User: How does a small protein grip a surface that mixes an exposed strand edge, greasy helical patches and scattered charges? The target is an octopus UspA domain-containing protein, and the binder has 65 residues.

Target: MAMTGEKRNVILAMDGSEHSNFALEFYKRNIYHPRDKVIAVHVPEYHKLQNSPSVITADADNLSEVFKEESGRIQKNVDTIKKRLDDAGLPDAEVKIIAGKPGEAIVHASQEEQAHLIVTGTRGLGTIRRTLVGSVSDYVLHHANVPVLICRHKSH

Starting binder: VSESWKSYLIPYNPEEYEVSKEILEEQAALLEKALKRDAGGKAEIKVEVSPYLDGNYALDVKIRE

Co-folded model of the target and the binder:
Amino acid sequence: MAMTGEKRNVILAMDGSEHSNFALEFYKRNIYHPRDKVIAVHVPEYHKLQNSPSVITADADNLSEVFKEESGRIQKNVDTIKKRLDDAGLPDAEVKIIAGKPGEAIVHASQEEQAHLIVTGTRGLGTIRRTLVGSVSDYVLHHANVPVLICRHKSH
Amino acid sequence: VSESWKSYLIPYNPEEYEVSKEILEEQAALLEKALKRDAGGKAEIKVEVSPYLDGNYALDVKIRE
Repeated sequence: MAMTGEKRNVILAMDGSEHSNFALEFYKRNIYHPRDKVIAVHVPEYHKLQNSPSVITADADNLSEVFKEESGRIQKNVDTIKKRLDDAGLPDAEVKIIAGKPGEAIVHASQEEQAHLIVTGTRGLGTIRRTLVGSVSDYVLHHANVPVLICRHKSH
Repeated sequence: VSESWKSYLIPYNPEEYEVSKEILEEQAALLEKALKRDAGGKAEIKVEVSPYLDGNYALDVKIRE
């Protein structure tokens, strides 16, 4: 795709939840510019490869087997995220998978992609929460060097 | 859609245990070899060690079918 003029790199934090989907829809409806380069960042919840002693003790067959098992489960999440991006009118958005702590992963991706904006949702209202910002969004807000849009979705 | 590279970035947590870059490079080479063998030539596979936040390292697994 040939593009001219300035473009804006945008990180979308996506975990497949209703909160992240609300943030995607809000961004697309209210913020999106056609020249935006959109990178959806998914941080999987399981981390056997990151925390497994086998990474340190070097059995390559075990590493390959664990990697294949985890990547297979991750692919279903990626497919869901891609479908939501397509449905929102962003079929060209890139999806990046980063294992580990979600806040750190999102900040890292914003630095690697030279992001101009990070878009994230919040967790829904839990019983007796003092803030509407989840721990991931809170970390991103305090550690990112670029604007952060936190999209609140009212619980029903 | 072009050929789809899938990139899995797996940073290590130095607070839980220390892993040298050299050990990670050895692990990356072993994993790449095993994944290439298992793919039987049907996928392009690269496994590298990349810098990560605060002087940490990450294992970067890239696969393209």

Model: It has to satisfy backbone hydrogen bonds and cover hydrophobic side chains without burying unpaired charges. All structures and outcomes here come from computation, and none has been confirmed by experiment. Each step mutates the incumbent, the best binder so far. Mutated residues are the binder's, and the partners they touch are the target's.

User: Pro11, in the first strand, rests on Ala99. How is binding affected by Pro11→Glu?

Model: Negatively, in the prediction, and no reliable pose emerges. Proline's rigid, nonpolar ring may suit this spot better than a flexible acid.

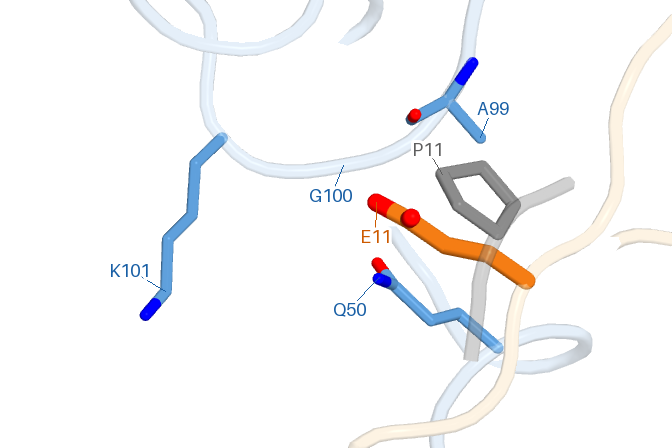
Pro11→Glu laid onto the earlier pose near Gln50 and Ala99, with the old side chain gray, the new orange and target residues blue. Here and below, any dashes link polar atoms that lie close in one sampled model; the text counts only contacts that most of the models share.

User: Loop residue Ser4 has no steady partner, and Gln27, in the helix, lies against Val55. In which direction do Ser4→Arg and Gln27→Lys push binding?

Model: Upward, as modelled, so both are kept. Arg4 grazes Lys82 and Val95. Lys27 hydrogen-bonds to the backbone of Ile56 and Ala58 and packs against Ile56 and Leu63. An amine suits exposed carbonyls, though neither mutation can be credited alone.

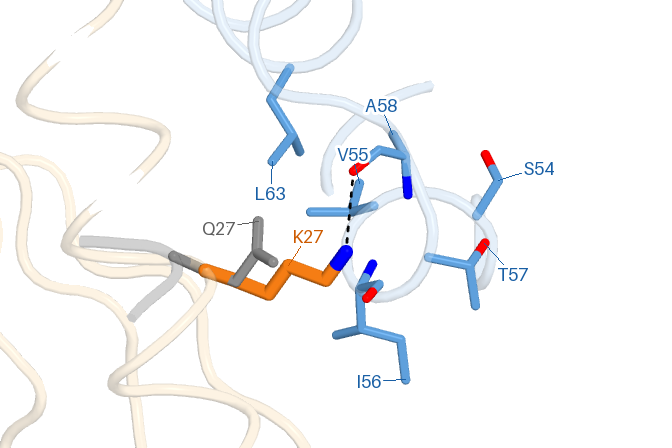
Gln27→Lys beside target Ile56, Ala58 and Leu63.

User: Strand residue Tyr12 covers Val55 and Ile56, helical Leu24 brushes Ile56, and Pro51, in the second strand, brushes His108. Would you expect Tyr12→Phe, Leu24→Ser and Pro51→His to destabilise the complex?

Model: Yes, it is likely destabilised. Phe12 only skims Gln50 and Val55, and the other two lose steady contact. The binder shifts and gives up a backbone bond to Ala99, which may contribute.

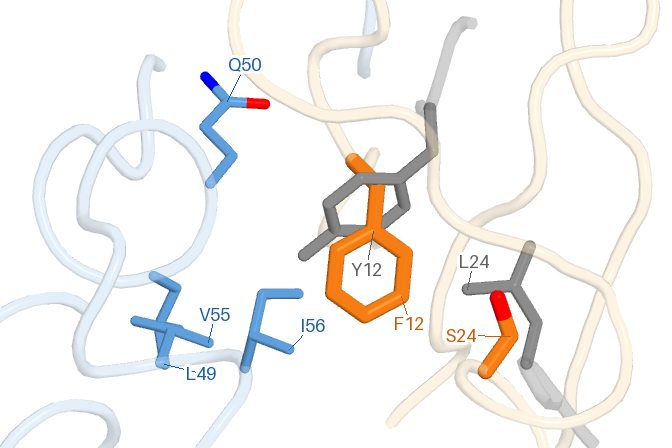
Tyr12→Phe and Leu24→Ser near target Gln50, Val55 and Ile56.

User: Arg4 and Leu24 make only glancing contacts, while helical Asp38 bonds to Ser64 and pairs with Lys68. Is a variant with Arg4→Tyr, Leu24→Ala and Asp38→Glu predicted to improve on the incumbent?

Model: No, it is a step backward. Glu38 preserves both interactions, but Tyr4 and Ala24 find no steady partner, making them the likelier culprits. The pose shifts and the Ala99 backbone bond goes again.

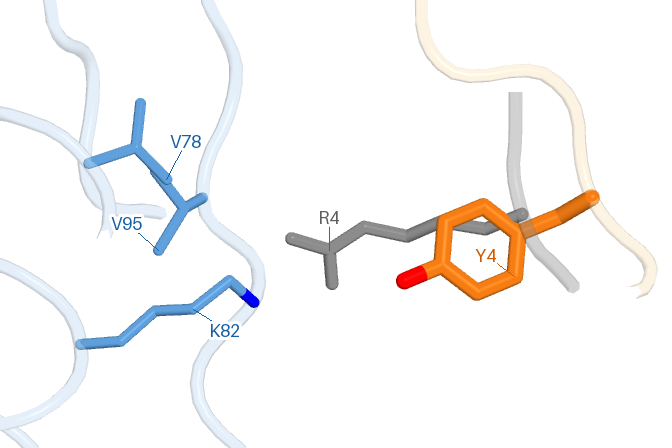
Arg4→Tyr near target Val78, Lys82 and Val95.

User: Ser7, in the first strand, just reaches Ile97. What happens to affinity with Ser7→Thr?

Model: Predicted affinity rises, and this becomes the incumbent. Thr7 forms backbone hydrogen bonds with Val95 and Ile97 and leans on Lys96. Beta-branched residues favor extended backbones, which probably helps the two strands pair.

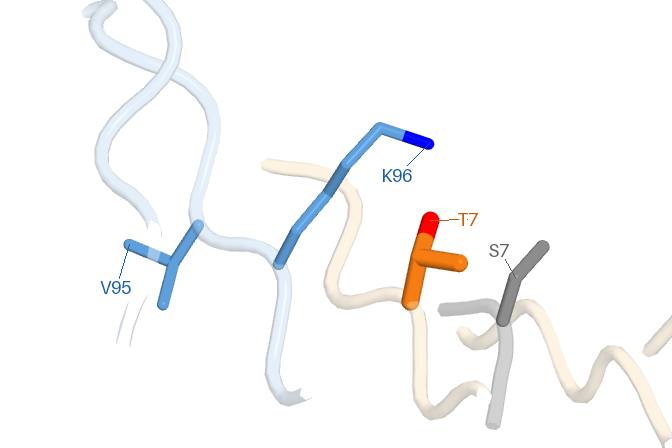
Ser7→Thr beside target Val95 and Lys96.

User: Val19, in a loop, sits against Ile56. How does Val19→Gln affect binding?

Model: Very negatively, as computed. Gln19 merely brushes Gln50, and the binder moves, breaking the incumbent's links from Arg4 to Asp86, Pro91 and Ala93. A polar amide is probably a poor cover for Ile56.

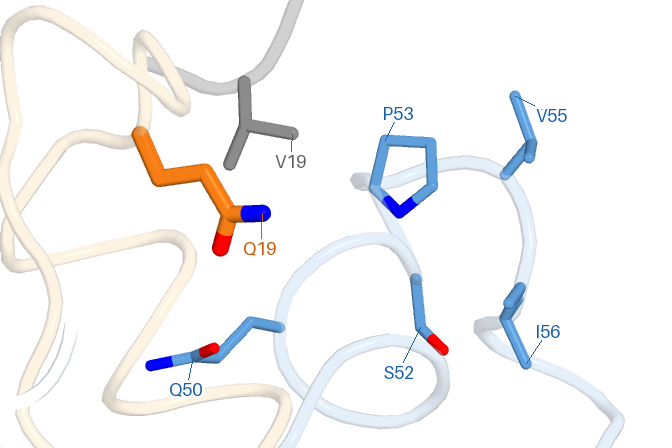
Val19→Gln near target Gln50, Val55 and Ile56.

User: Loop residue Trp5 lightly touches Glu94 and Val95. Which way does Trp5→His push binding?

Model: Downward, in the model. His5 grazes only Glu94, and the binder's Arg4 loses its bond to Ala93. The larger ring may steady this end of the chain.

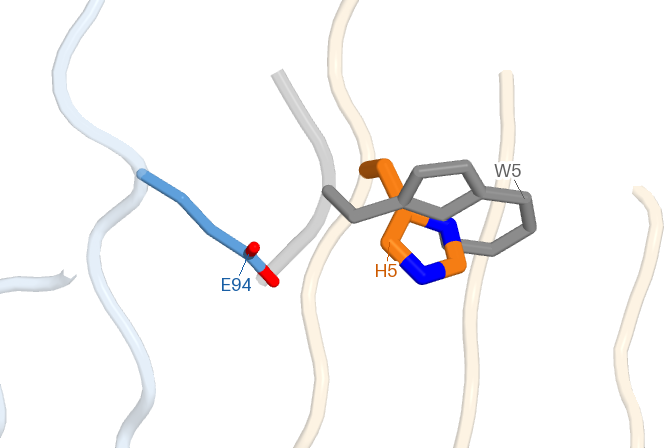
Trp5→His beside target Glu94.

User: Along the first strand, Thr7 pairs with Val95 and Ile97, Tyr8 packs against Phe67, Ser71 and Ile97, and Ile10 meets His47, Leu49 and Gln50. Would Thr7→Lys, Tyr8→Arg and Ile10→Val destabilise the complex?

Model: Yes, severely, by the prediction, which yields no trustworthy pose. Putting arginine among hydrophobic neighbors is a plausible cause, but the three effects cannot be separated.

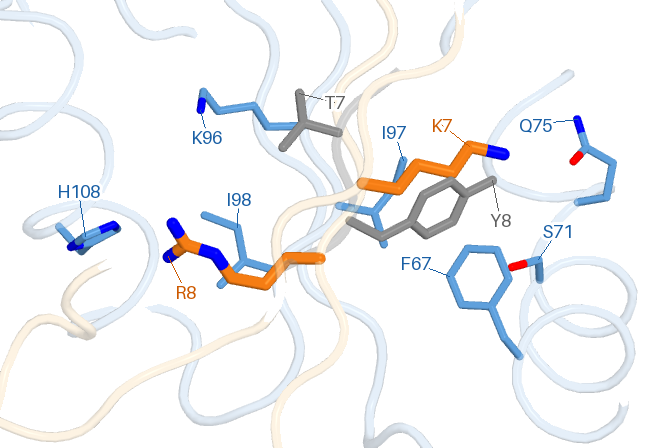
Tyr8→Arg and Thr7→Lys laid onto the earlier pose near target Phe67, Lys96 and Ile97.

User: Tyr12 now bonds to the backbone of Leu49 and packs against Leu49, Gln50 and Val55. Helical Leu31 touches Leu63 and Ser64. Are Tyr12→Phe and Leu31→Ile together a predicted improvement?

Model: No, a setback. Phe12 still meets Leu49 and Val55 but loses the hydrogen bond, and Ile31 retains only Leu63. The missing hydroxyl or the altered branching could be responsible.

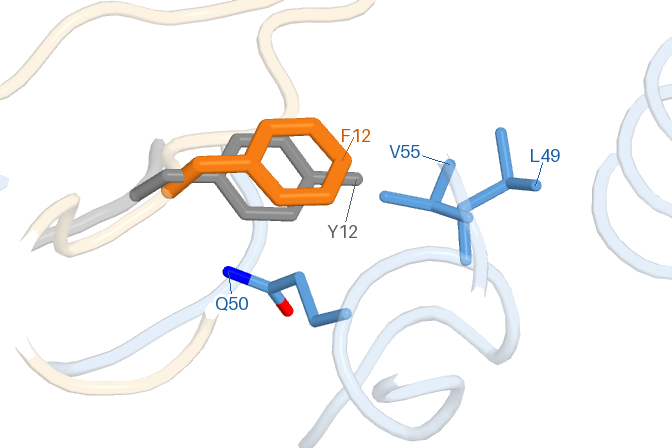
Tyr12→Phe beside target Leu49, Gln50 and Val55.

User: Leu24 now skims Val55. What happens to affinity with Leu24→Ala alone?

Model: Computed affinity falls sharply. Ala24 has no steady contact, the pose shifts, and the binder's Arg4 comes loose. So faint an original contact hardly explains this; leucine may instead support the binder's own fold.

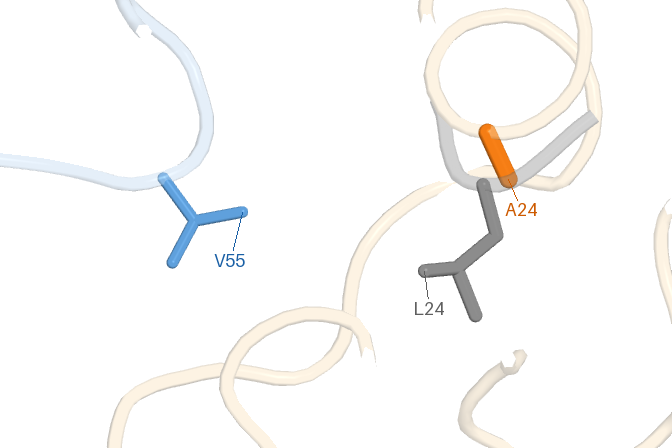
Leu24→Ala near target Val55.

User: Lys6, in the first strand, lies against Lys82, a like charge. How is binding affected by Lys6→Val?

Model: Positively, as predicted, giving a new incumbent. Val6 packs against Val95, and the binder's Arg4 gains Leu85 and the backbone of Leu90. Removing repulsion and adding a strand-friendly hydrophobic residue probably both help.

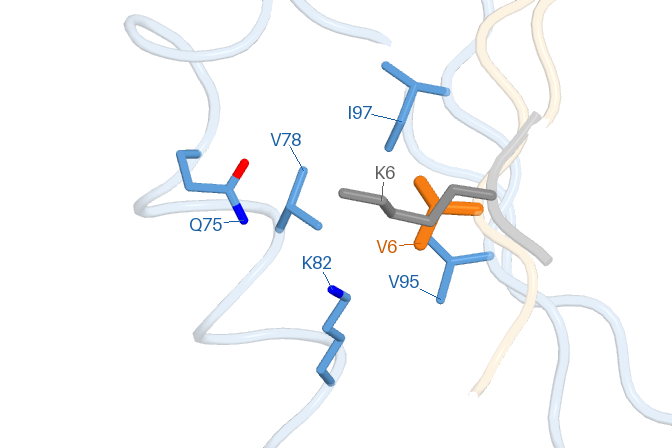
Lys6→Val near target Lys82, Val95 and Ile97.

User: Strand residue Leu9 makes backbone bonds with Ile97 and Ala99 and rests on Ile98. In which direction does Leu9→Ile push binding?

Model: Nowhere much; predicted binding stays put, and so does the incumbent. Ile9 makes the same contacts, so either hydrophobic shape seems to serve.

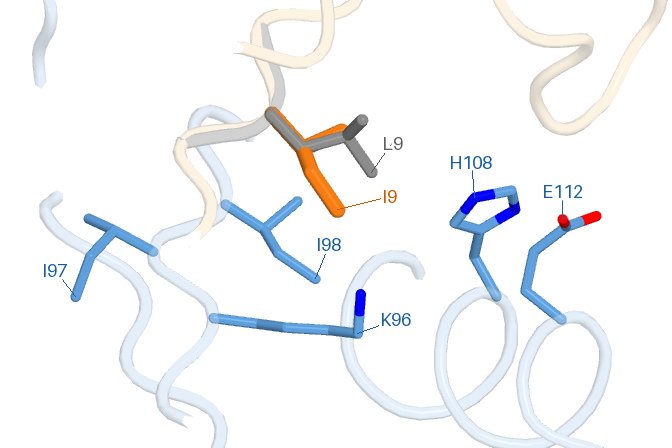
Leu9→Ile beside target Ile97, Ile98 and His108.

User: Leu24 currently packs against Ile56, helical Ala34 grazes Ala60 and Ser64, and Ile63, in the third strand, touches Phe67. Would you expect Leu24→Tyr, Ala34→Glu and Ile63→Val to destabilise the complex?

Model: Yes, it is likely much less stable. Tyr24 moves to Val55, Glu34 comes close to the negative Asp61, and Val63 no longer reaches Phe67. Repulsion and lost packing may both contribute.

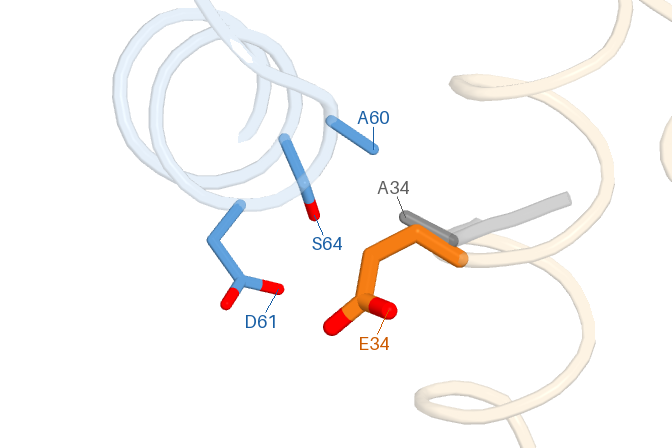
Ala34→Glu near target Ala60, Asp61 and Ser64.

User: Ile10 sits against His47, Leu49 and Gln50. Loop residue Tyr17 bonds to Gln50's backbone and touches Pro53. Do Ile10→Tyr and Tyr17→Glu improve on the incumbent?

Model: No, the prediction is far worse. The binder is displaced, with Tyr10 on Leu63 and Val66, Glu17 at Ser54 and Val55, and Arg4 parted from Asp86. Tyrosine may be too bulky for isoleucine's place.

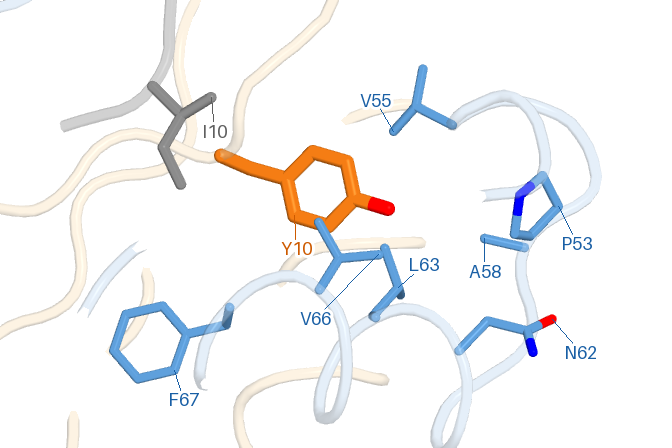
Ile10→Tyr, with the old binder laid onto the new pose, near target Leu63, Val66 and Phe67.

User: Leu9 and Tyr17 have the contacts just described, and loop residue Glu18 has no steady partner. What happens to affinity with Leu9→Ile, Tyr17→Glu and Glu18→Gly?

Model: Modelled affinity rises, and all three are kept. Ile9 preserves the strand pairing, while Glu17 and Gly18 just brush Ile56, so contacts offer little explanation. Since Leu9→Ile was neutral alone, the altered loop may be responsible.

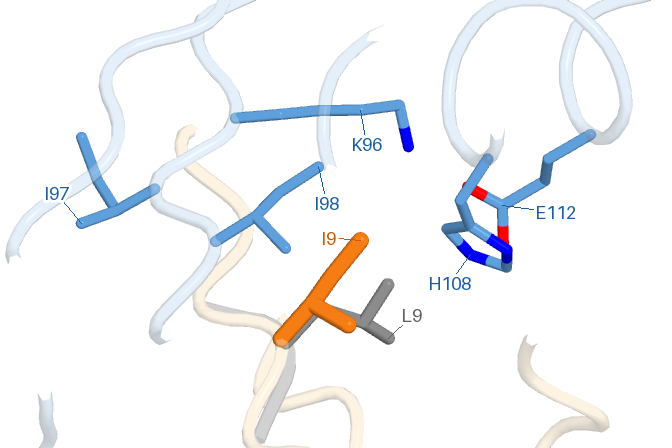
Leu9→Ile near target Lys96, Ile97 and Ile98.

User: Thr7 pairs with Val95 and Ile97, Tyr12 holds Leu49 and Gln50, and helical Leu35 covers Phe67 and Lys68. How do Thr7→Val, Tyr12→Gly and Leu35→His affect binding?

Model: Negatively, in the model. Val7 keeps the backbone bonds and adds Glu94, but Gly12 only grazes Ile56, and His35 retains just Phe67. Losing the tyrosine's packing and hydrogen bond is a likely contributor.

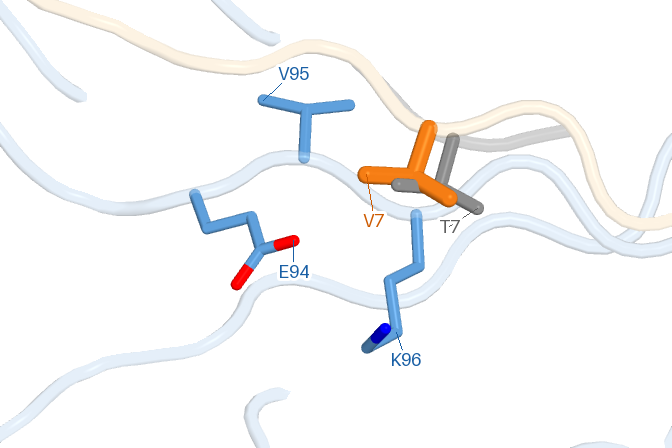
Thr7→Val beside target Glu94, Val95 and Lys96.

User: Val6 rests on Val95, and Ile10 on His47, Leu49 and Gln50. Which way do Val6→Pro and Ile10→Pro push binding?

Model: Steeply downward, as computed, with no dependable pose. Proline lacks a backbone NH and bends the chain, so two of them probably wreck the pairing strand.

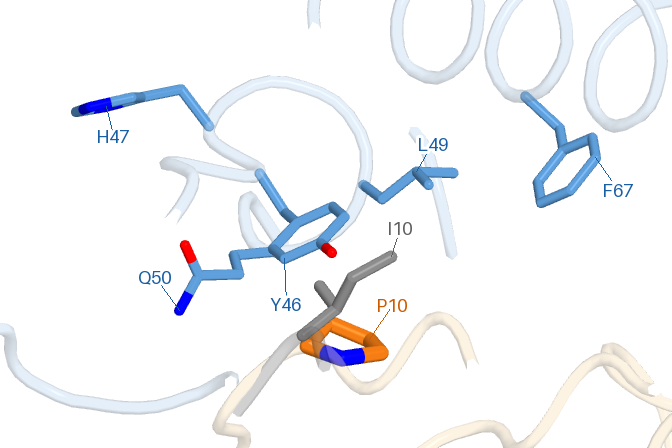
Ile10→Pro near target His47, Leu49 and Gln50.

User: Tyr8 packs against Phe67, Ser71 and Ile97. Would Tyr8→Trp destabilise the complex?

Model: No, stability likely stays about the same, and the incumbent stands. Trp8 also reaches His47, Ile74 and Val78, yet brings no clear gain. Either aromatic ring seems adequate.

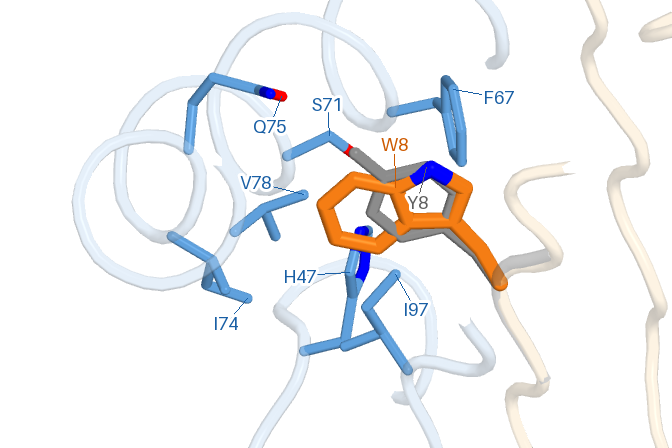
Tyr8→Trp among target Phe67, Ile74, Val78 and Ile97.

User: Which design is best overall, and what does this target want?

Model: The best carries Ser4→Arg, Lys6→Val, Ser7→Thr, Leu9→Ile, Tyr17→Glu, Glu18→Gly and Gln27→Lys. It is predicted to bind far better than the start, with a confidently modelled interface.

Final binder: VSERWVTYIIPYNPEEEGVSKEILEEKAALLEKALKRDAGGKAEIKVEVSPYLDGNYALDVKIRE

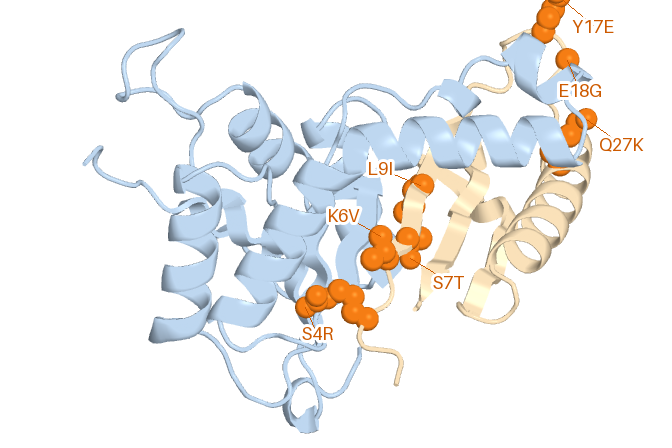
The final complex, with the target pale blue, the binder pale orange and changed side chains as orange spheres.

The predictions favor a binder strand paired with target Val95, Ile97 and Ala99. Along it, they favor beta-branched residues at 6 and 7, an aromatic at 8 against target Phe67, leucine or isoleucine at 9, and Ile10, Pro11 and Tyr12 around target Leu49 and Gln50.

Elsewhere, they favor the binder's bulky Trp5, hydrophobic Val19 against target Ile56, and Leu24 despite its modest contact. The best design also pairs its Arg4, Arg37 and Asp38 with target Asp86, Asp61 and Lys68, and points its Lys27 at backbone carbonyls, though none of these is tested alone.

The predictions argue against lysine beside target Lys82, a polar residue at binder position 19 and shrinking Leu24. Less certainly, since the mutations came in groups, they disfavor an acid beside target Asp61, a charge at binder position 8, extra bulk at 10, dropping the hydroxyl at 12, and new prolines in the pairing strand.